# Edits to an antibody Fv against toxin HicA

The target was toxin HicA, with this sequence: MKAAALLVRIRTKRQNVRFSDFVALIQALGFARDRQRGSHVAYHHACGAVLNIQNAGGEAKPYQIIQLLHVVDACGLKLK

The starting Fv, with heavy chain (HC) and light chain (LC) each numbered sequentially, was: VH: EVQLVESGGGLVQPGGSLRLSCAASGFRLSYHKLSWVRQAPGKGLEWVSVIGASGTTKYADSVKGRFTISRHNSKNTLYLQMNSLRAEDTAVYYCARDKYPFFVWGQGTTVTVSS VL: DIVMTQSPSFLSASVGDRVTITCRASQGISFYLAWYQQKPGKAPKLLIYARDFKQSGVPSRFSGSGSGTEFTLTISSLQPEDFATYYCQQSKGFFGTTFGQGTKLEIK

No design here was made or assayed; all structures and binding effects are predictions.

## Round 1. HC R28->Q and LC S91->P

HC R28, in CDR-H1, only grazed target R37, while LC S91, in CDR-L3, made a backbone hydrogen bond with target H70. Under these edits, predicted binding was worse, and the starting design remained the parent. The variant could not be placed reliably on the target. Proline restricts the backbone and may have distorted CDR-L3, but the HC edit could also have contributed.

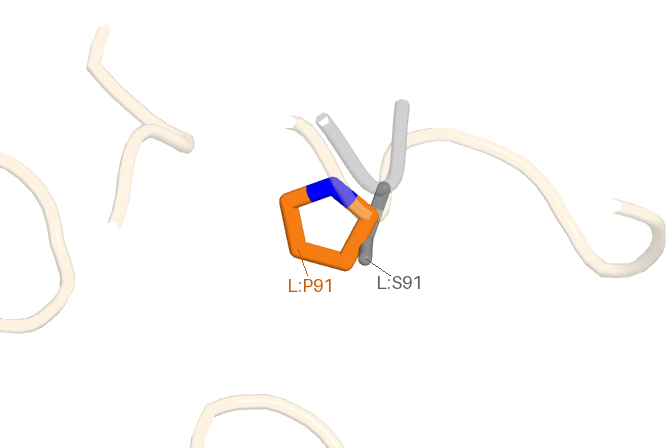
LC S91->P, with the old side chain gray and the new one orange; target residues, blue in the close-ups, are too distant to be drawn here. Only one of the repeated predictions is pictured each time, with dashes for its possible hydrogen bonds; a bond that most other predictions lack is treated as absent in the text.

## Round 2. HC Y31->Q and HC A53->Y

HC Y31, in CDR-H1, lay against target A42 and N52, and HC A53, in CDR-H2, against target V50. Once this variant was adopted, the Fv was predicted to bind about as before, so the parent was kept. HC Q31 only brushed target D34, R37 and V50, whereas HC Y53 covered the target strand at G48, A49 and V50. Packing gained at one position may have offset packing lost at the other.

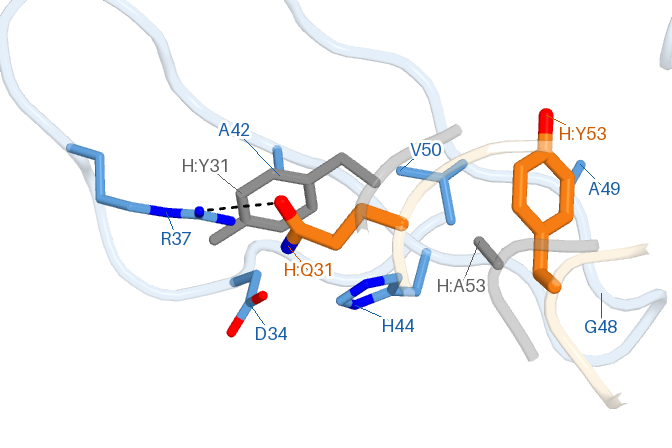
HC Y31->Q and HC A53->Y beside target D34, R37, A42 and G48 to V50.

## Round 3. LC Y49->H and LC G93->L

The framework residue LC Y49 lightly touched target Y63 and I66, and LC G93, in CDR-L3, was in marginal contact with target H70 and A74. Here the edits lowered predicted binding and were dropped. No dependable bound structure emerged. The loop may have needed glycine's flexibility, or histidine may have suited the nonpolar patch less well than tyrosine.

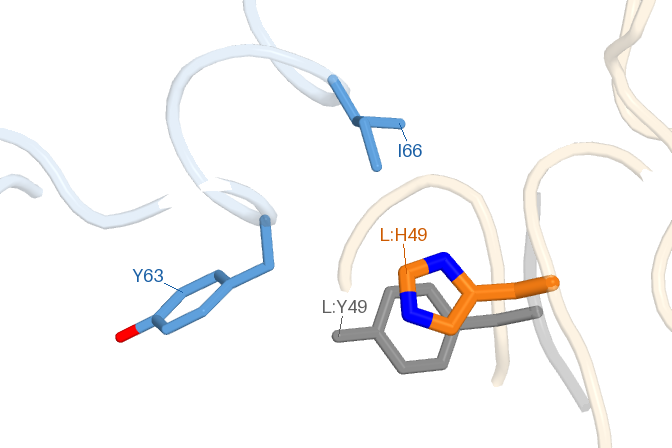
LC Y49->H near target Y63 and I66.

## Round 4. LC F94->L

LC F94, in CDR-L3, rested on the target strand at G48 and A49. Under LC F94->L, predicted binding was better, and the variant became the parent. The leucine made only light contacts, with target C47, H70, A74 and C75. A smaller hydrophobic side chain may have fitted more easily between strand and helix, although these contacts alone did not explain the gain.

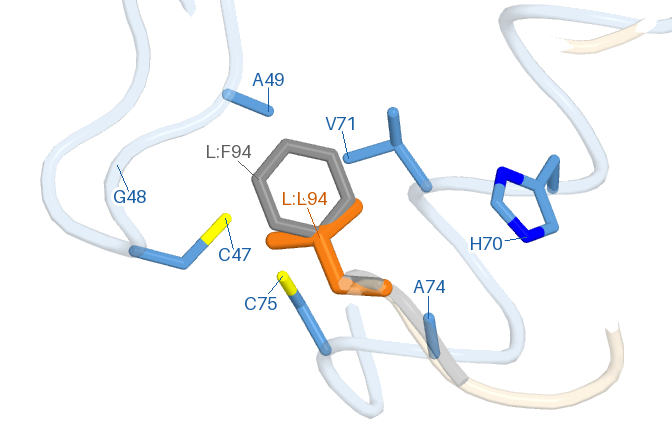
LC F94->L among target C47, G48, A49, H70, A74 and C75.

## Round 5. HC Y31->R and LC F53->Q

In the new parent, HC Y31 had no persistent target contact, and LC F53, in CDR-L2, lay against target R14, P62 and I66. Once this variant was adopted, the Fv was predicted to bind more tightly, and both edits were carried forward. HC R31 also lacked a persistent contact, and LC Q53 retained only target I66. LC F31 lost its packing with target R14, and LC Y49 with target I66. The contacts thus gave no clear reason for the improvement, and neither edit could be credited alone.

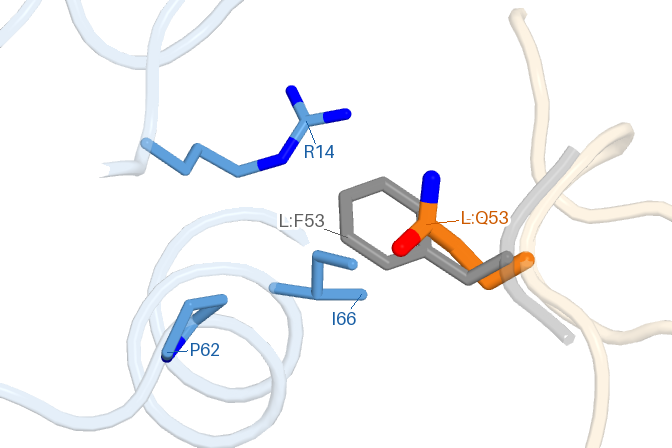
LC F53->Q near target R14, P62 and I66.

## Round 6. HC A53->L and LC S30->K

HC A53 had no stable contact in this parent, and LC S30, in CDR-L1, just reached target D73. Here the pair lowered predicted binding, leaving the parent unchanged. HC L53 met target V50, and LC K30 formed a salt bridge with target D73 but also approached target R11. Repulsion from that arginine may have offset the salt bridge, though the leucine could equally have caused the loss.

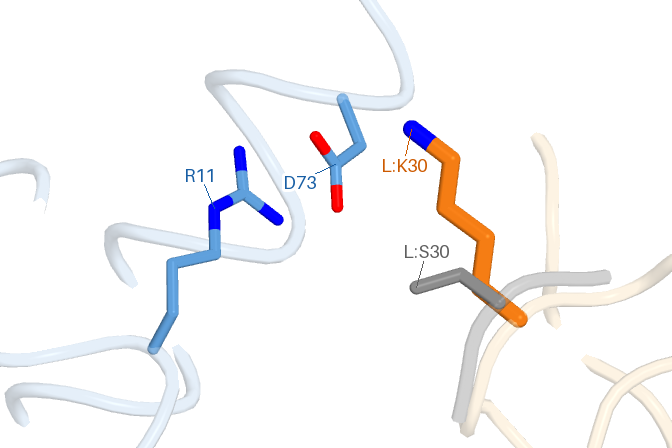
LC S30->K with target R11 and D73.

## Round 7. LC F31->I

LC F31, in CDR-L1, made glancing contacts with target R11, I66 and L69. Under LC F31->I, predicted binding was essentially unaffected, and the edit was not kept. The isoleucine held no lasting contact, which suggested that the ring had contributed little in this parent.

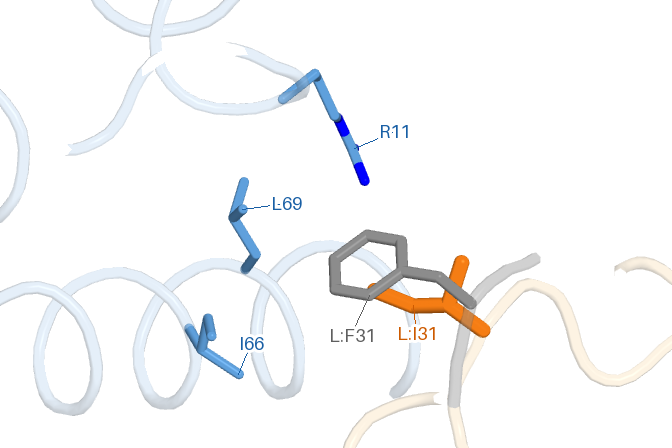
LC F31->I near target R11, I66 and L69.

## Round 8. HC A53->L and HC Y100->M

HC A53 again had no firm partner. HC Y100, in CDR-H3, lay against target I66 and H70 and made a backbone hydrogen bond with target Q67. Once this variant was adopted, the Fv was predicted to bind far more loosely, so the parent stood.

HC L53 reached target V50, but HC M100 kept only target H70. Neighboring contacts shifted: HC K99 took up a backbone hydrogen bond with target Q67, HC P101 moved from target Q67 to I66, and HC F102 left target Y63. LC K92 gained a backbone hydrogen bond with target H70. Flexible methionine may have seated CDR-H3 poorly on the helix, although its effect was not isolated.

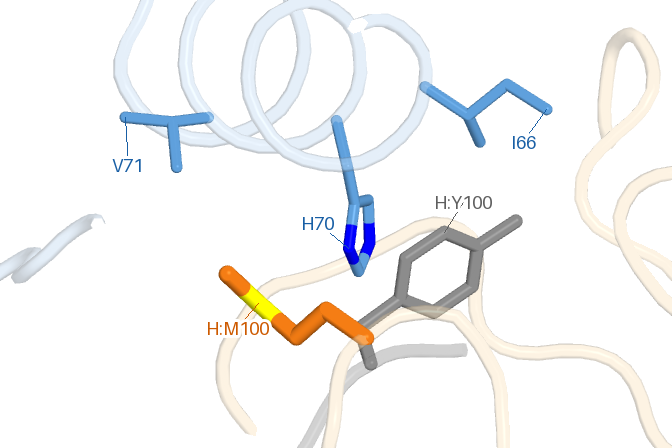
HC Y100->M with target I66, H70 and V71.

## Round 9. LC Y32->D and LC K92->V

LC Y32, in CDR-L1, hydrogen-bonded to target D73 and the backbone of target L69 and H70, while its ring lay against H70 and D73. LC K92, in CDR-L3, skimmed target H70 and A74. Here the edits sharply lowered predicted binding and were discarded. The variant's position on the target was uncertain. Aspartate lacks tyrosine's reach and ring and would bring a negative charge toward target D73, making it a plausible cause, though valine may have added to the loss.

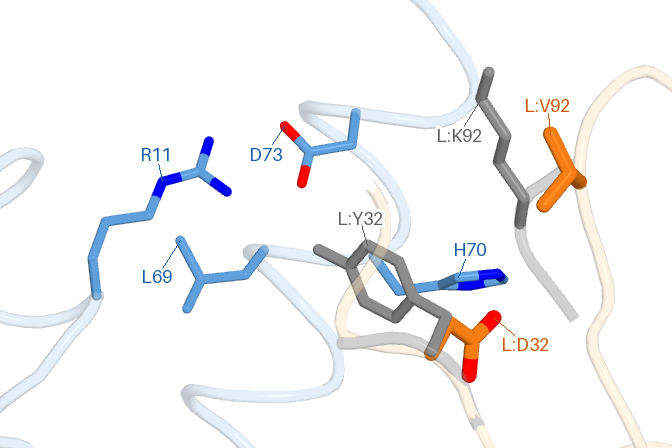
LC Y32->D and LC K92->V laid onto the parent's pose, with target R11, L69, H70 and D73.

## Round 10. HC L34->M and LC S91->Y

HC L34, in CDR-H1, had no regular target contact, and LC S91 held its backbone hydrogen bond with target H70. Under these edits, predicted binding was worse, and the parent was retained. HC M34 likewise made no regular contact, while LC Y91 kept the bond and added packing against target H70. HC A53 gained target V50, but CDR-H3 rearranged: the backbone bond with target Q67 passed from HC Y100 to HC K99, HC P101 lost that glutamine, and HC F102 lost target Y63. The larger LC side chain may have crowded this neighboring loop.

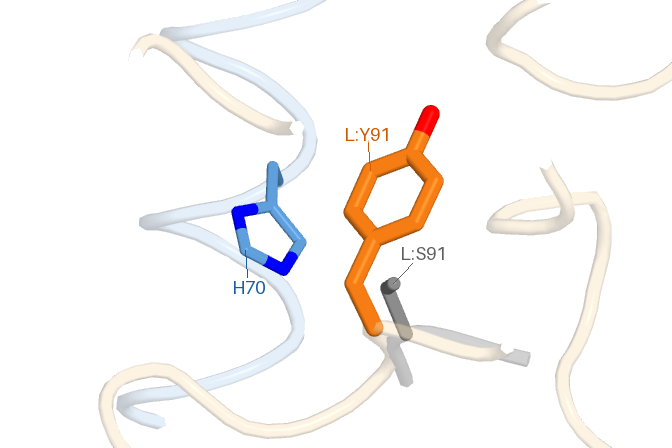
LC S91->Y beside target H70.

## Round 11. HC P101->Y and LC S91->H

HC P101, in CDR-H3, rested against target Q67, and LC S91 was bonded to target H70 as before. Once this variant was adopted, the Fv was predicted to bind much more loosely, and neither edit was kept. No bound arrangement could be trusted. Two aromatic rings may have overfilled the space beside the helix. Proline, tyrosine and histidine at LC 91 had now each accompanied a predicted loss, though always alongside another edit.

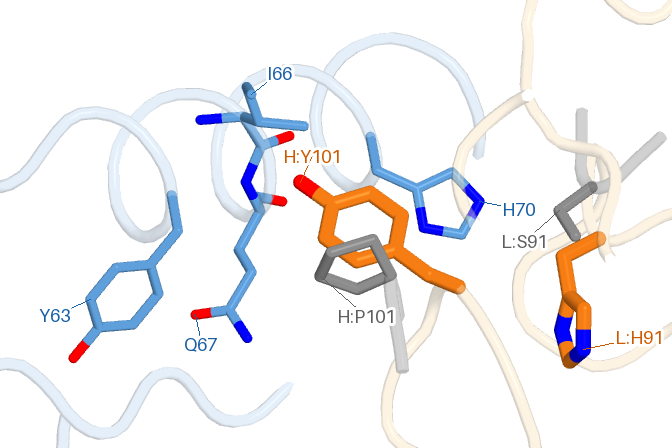
HC P101->Y and LC S91->H near target Y63, I66, Q67 and H70.

## Round 12. LC Q53->P and LC K92->Q

LC Q53 lay against target I66, and LC K92 lightly touched target H70 and A74. Here the pair lowered predicted binding, so the parent stayed. LC P53 only grazed target I66, while LC Q92 made the same faint contacts as the lysine. Reduced packing, a constrained CDR-L2 backbone or removal of the lysine's charge could each have been responsible.

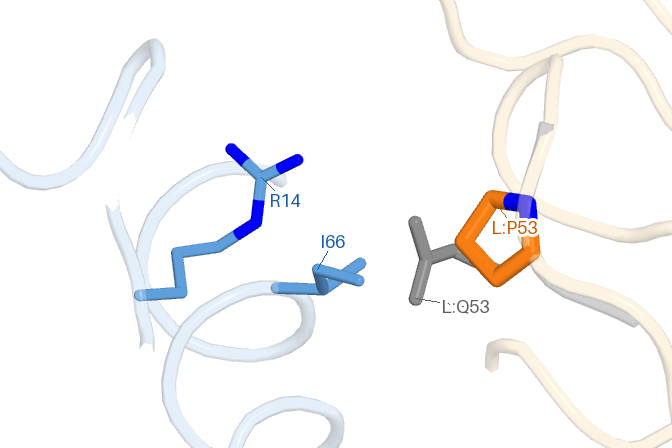
LC Q53->P near target R14 and I66.

## Round 13. HC Y100->L and HC P101->I

HC Y100 contacted target I66 and H70 and made a backbone hydrogen bond with target Q67, against which HC P101 also rested. Under these edits, predicted binding was better, and the variant became the parent.

HC L100 lay against target Q67 and H70, and HC I101 spanned target I66, Q67 and H70. Farther away, HC R31 gained a salt bridge with target D34 and a backbone hydrogen bond with target N52, and HC A53 settled on target V50. The branched aliphatic pair may have fitted the helix more closely and brought the other HC loops toward the strand. The separate contributions of the edits were unknown.

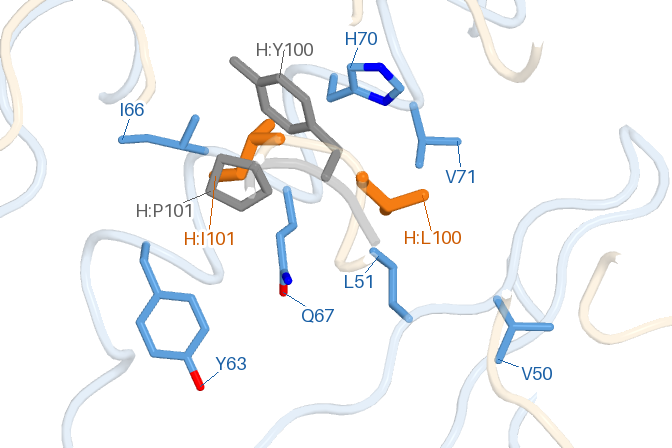
HC Y100->L and HC P101->I with target V50, L51, Y63, I66, Q67, H70 and V71.

## Round 14. HC L29->F and LC K92->L

HC L29, in CDR-H1, had no sustained target contact, and LC K92 still skimmed target H70 and A74. Once this variant was adopted, the Fv was predicted to bind more loosely, and it was set aside. Both replacements behaved much like the old residues, while HC R31 gained packing with target A42 and LC L94 with target C47. These contacts did not account for the loss.

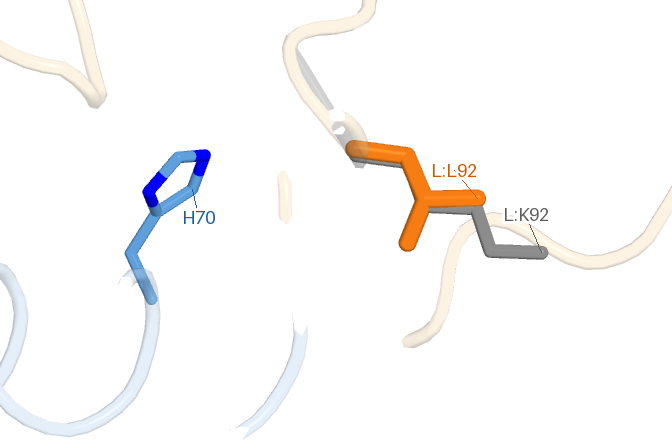
LC K92->L near target H70.

## Round 15. HC K99->N and HC L100->M

HC K99, in CDR-H3, made a backbone hydrogen bond with target Q67, and HC L100 lay against target Q67 and H70. Here the edits greatly lowered predicted binding and were not carried forward. HC N99 preserved the bond and added packing with target Q67, while HC M100 exchanged that residue for target V71. LC Y49 replaced LC F31 against target I66. As in round 8, methionine touched target H70 without Q67 and may have fitted poorly, but the loss of the lysine could also have mattered.

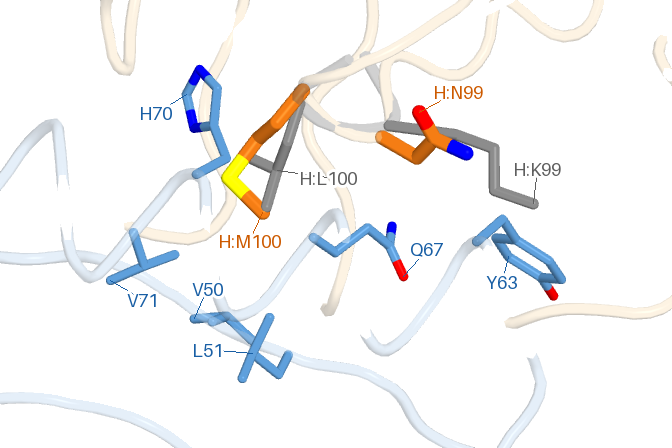
HC K99->N and HC L100->M with target V50, L51, Y63, Q67, H70 and V71.

## Round 16. HC A53->L

HC A53 now rested on target V50. Under HC A53->L alone, predicted binding was worse, and the parent was kept. Leucine retained that contact, but the salt bridge between HC R31 and target D34 disappeared. Leucine's shape may have shifted the neighboring loop, and it may also have contributed to the losses in rounds 6 and 8. Size alone was a doubtful explanation, since tyrosine had been tolerated in round 2, albeit with a different HC 31 residue.

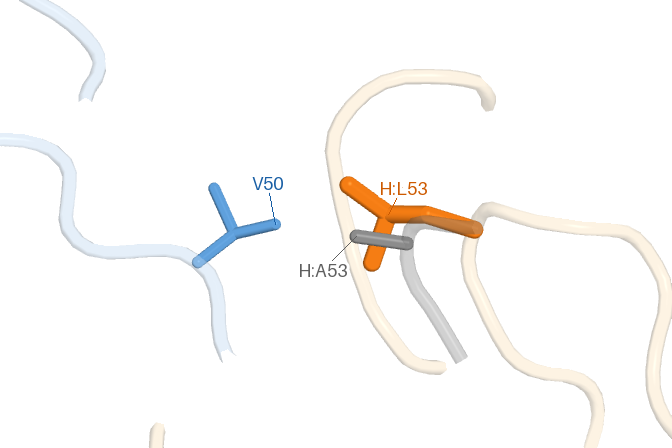
HC A53->L beside target V50.

## Final design and target preferences

The best design came from round 13 and carried HC Y31->R, HC Y100->L, HC P101->I, LC F53->Q and LC F94->L. It was predicted to bind far better than the starting Fv, with a confidently modelled interface.

Its sequence was: VH: EVQLVESGGGLVQPGGSLRLSCAASGFRLSRHKLSWVRQAPGKGLEWVSVIGASGTTKYADSVKGRFTISRHNSKNTLYLQMNSLRAEDTAVYYCARDKLIFFVWGQGTTVTVSS VL: DIVMTQSPSFLSASVGDRVTITCRASQGISFYLAWYQQKPGKAPKLLIYARDQKQSGVPSRFSGSGSGTEFTLTISSLQPEDFATYYCQQSKGLFGTTFGQGTKLEIK

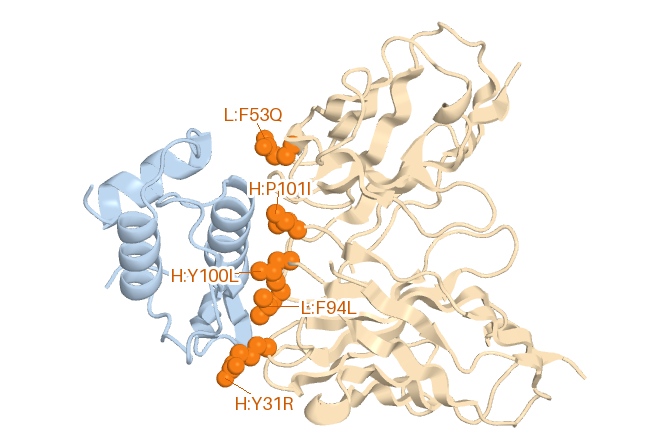
The final complex, with the target pale blue, the Fv pale orange and side chains that differ from the start shown as orange spheres.

The predictions favored an interface centered on the target helix from Y63 to D73. Branched aliphatic side chains at HC 100 and 101 covered target I66, Q67 and H70, while tyrosine at LC 32 supplied packing and hydrogen bonds around target L69, H70 and D73. HC K99 made a backbone hydrogen bond with target Q67, as did the small LC S91 and G93 with target H70. LC Y49 covered target Y63, and LC F31, A50 and Q53 surrounded target I66. Along the target strand, the predictions favored leucine over phenylalanine at LC 94, beside target A49, and alanine over leucine at HC 53, beside target V50. Arginine at HC 31 paired with target D34.

The predictions argued most directly against leucine at HC 53. With less certainty, because the edits came in pairs, they also disfavored methionine at HC 100, aspartate at LC 32, proline or aromatic rings at LC 91, and replacement of LC K92. An added contact or salt bridge, such as that of LC K30 near target R11, did not by itself ensure better predicted binding.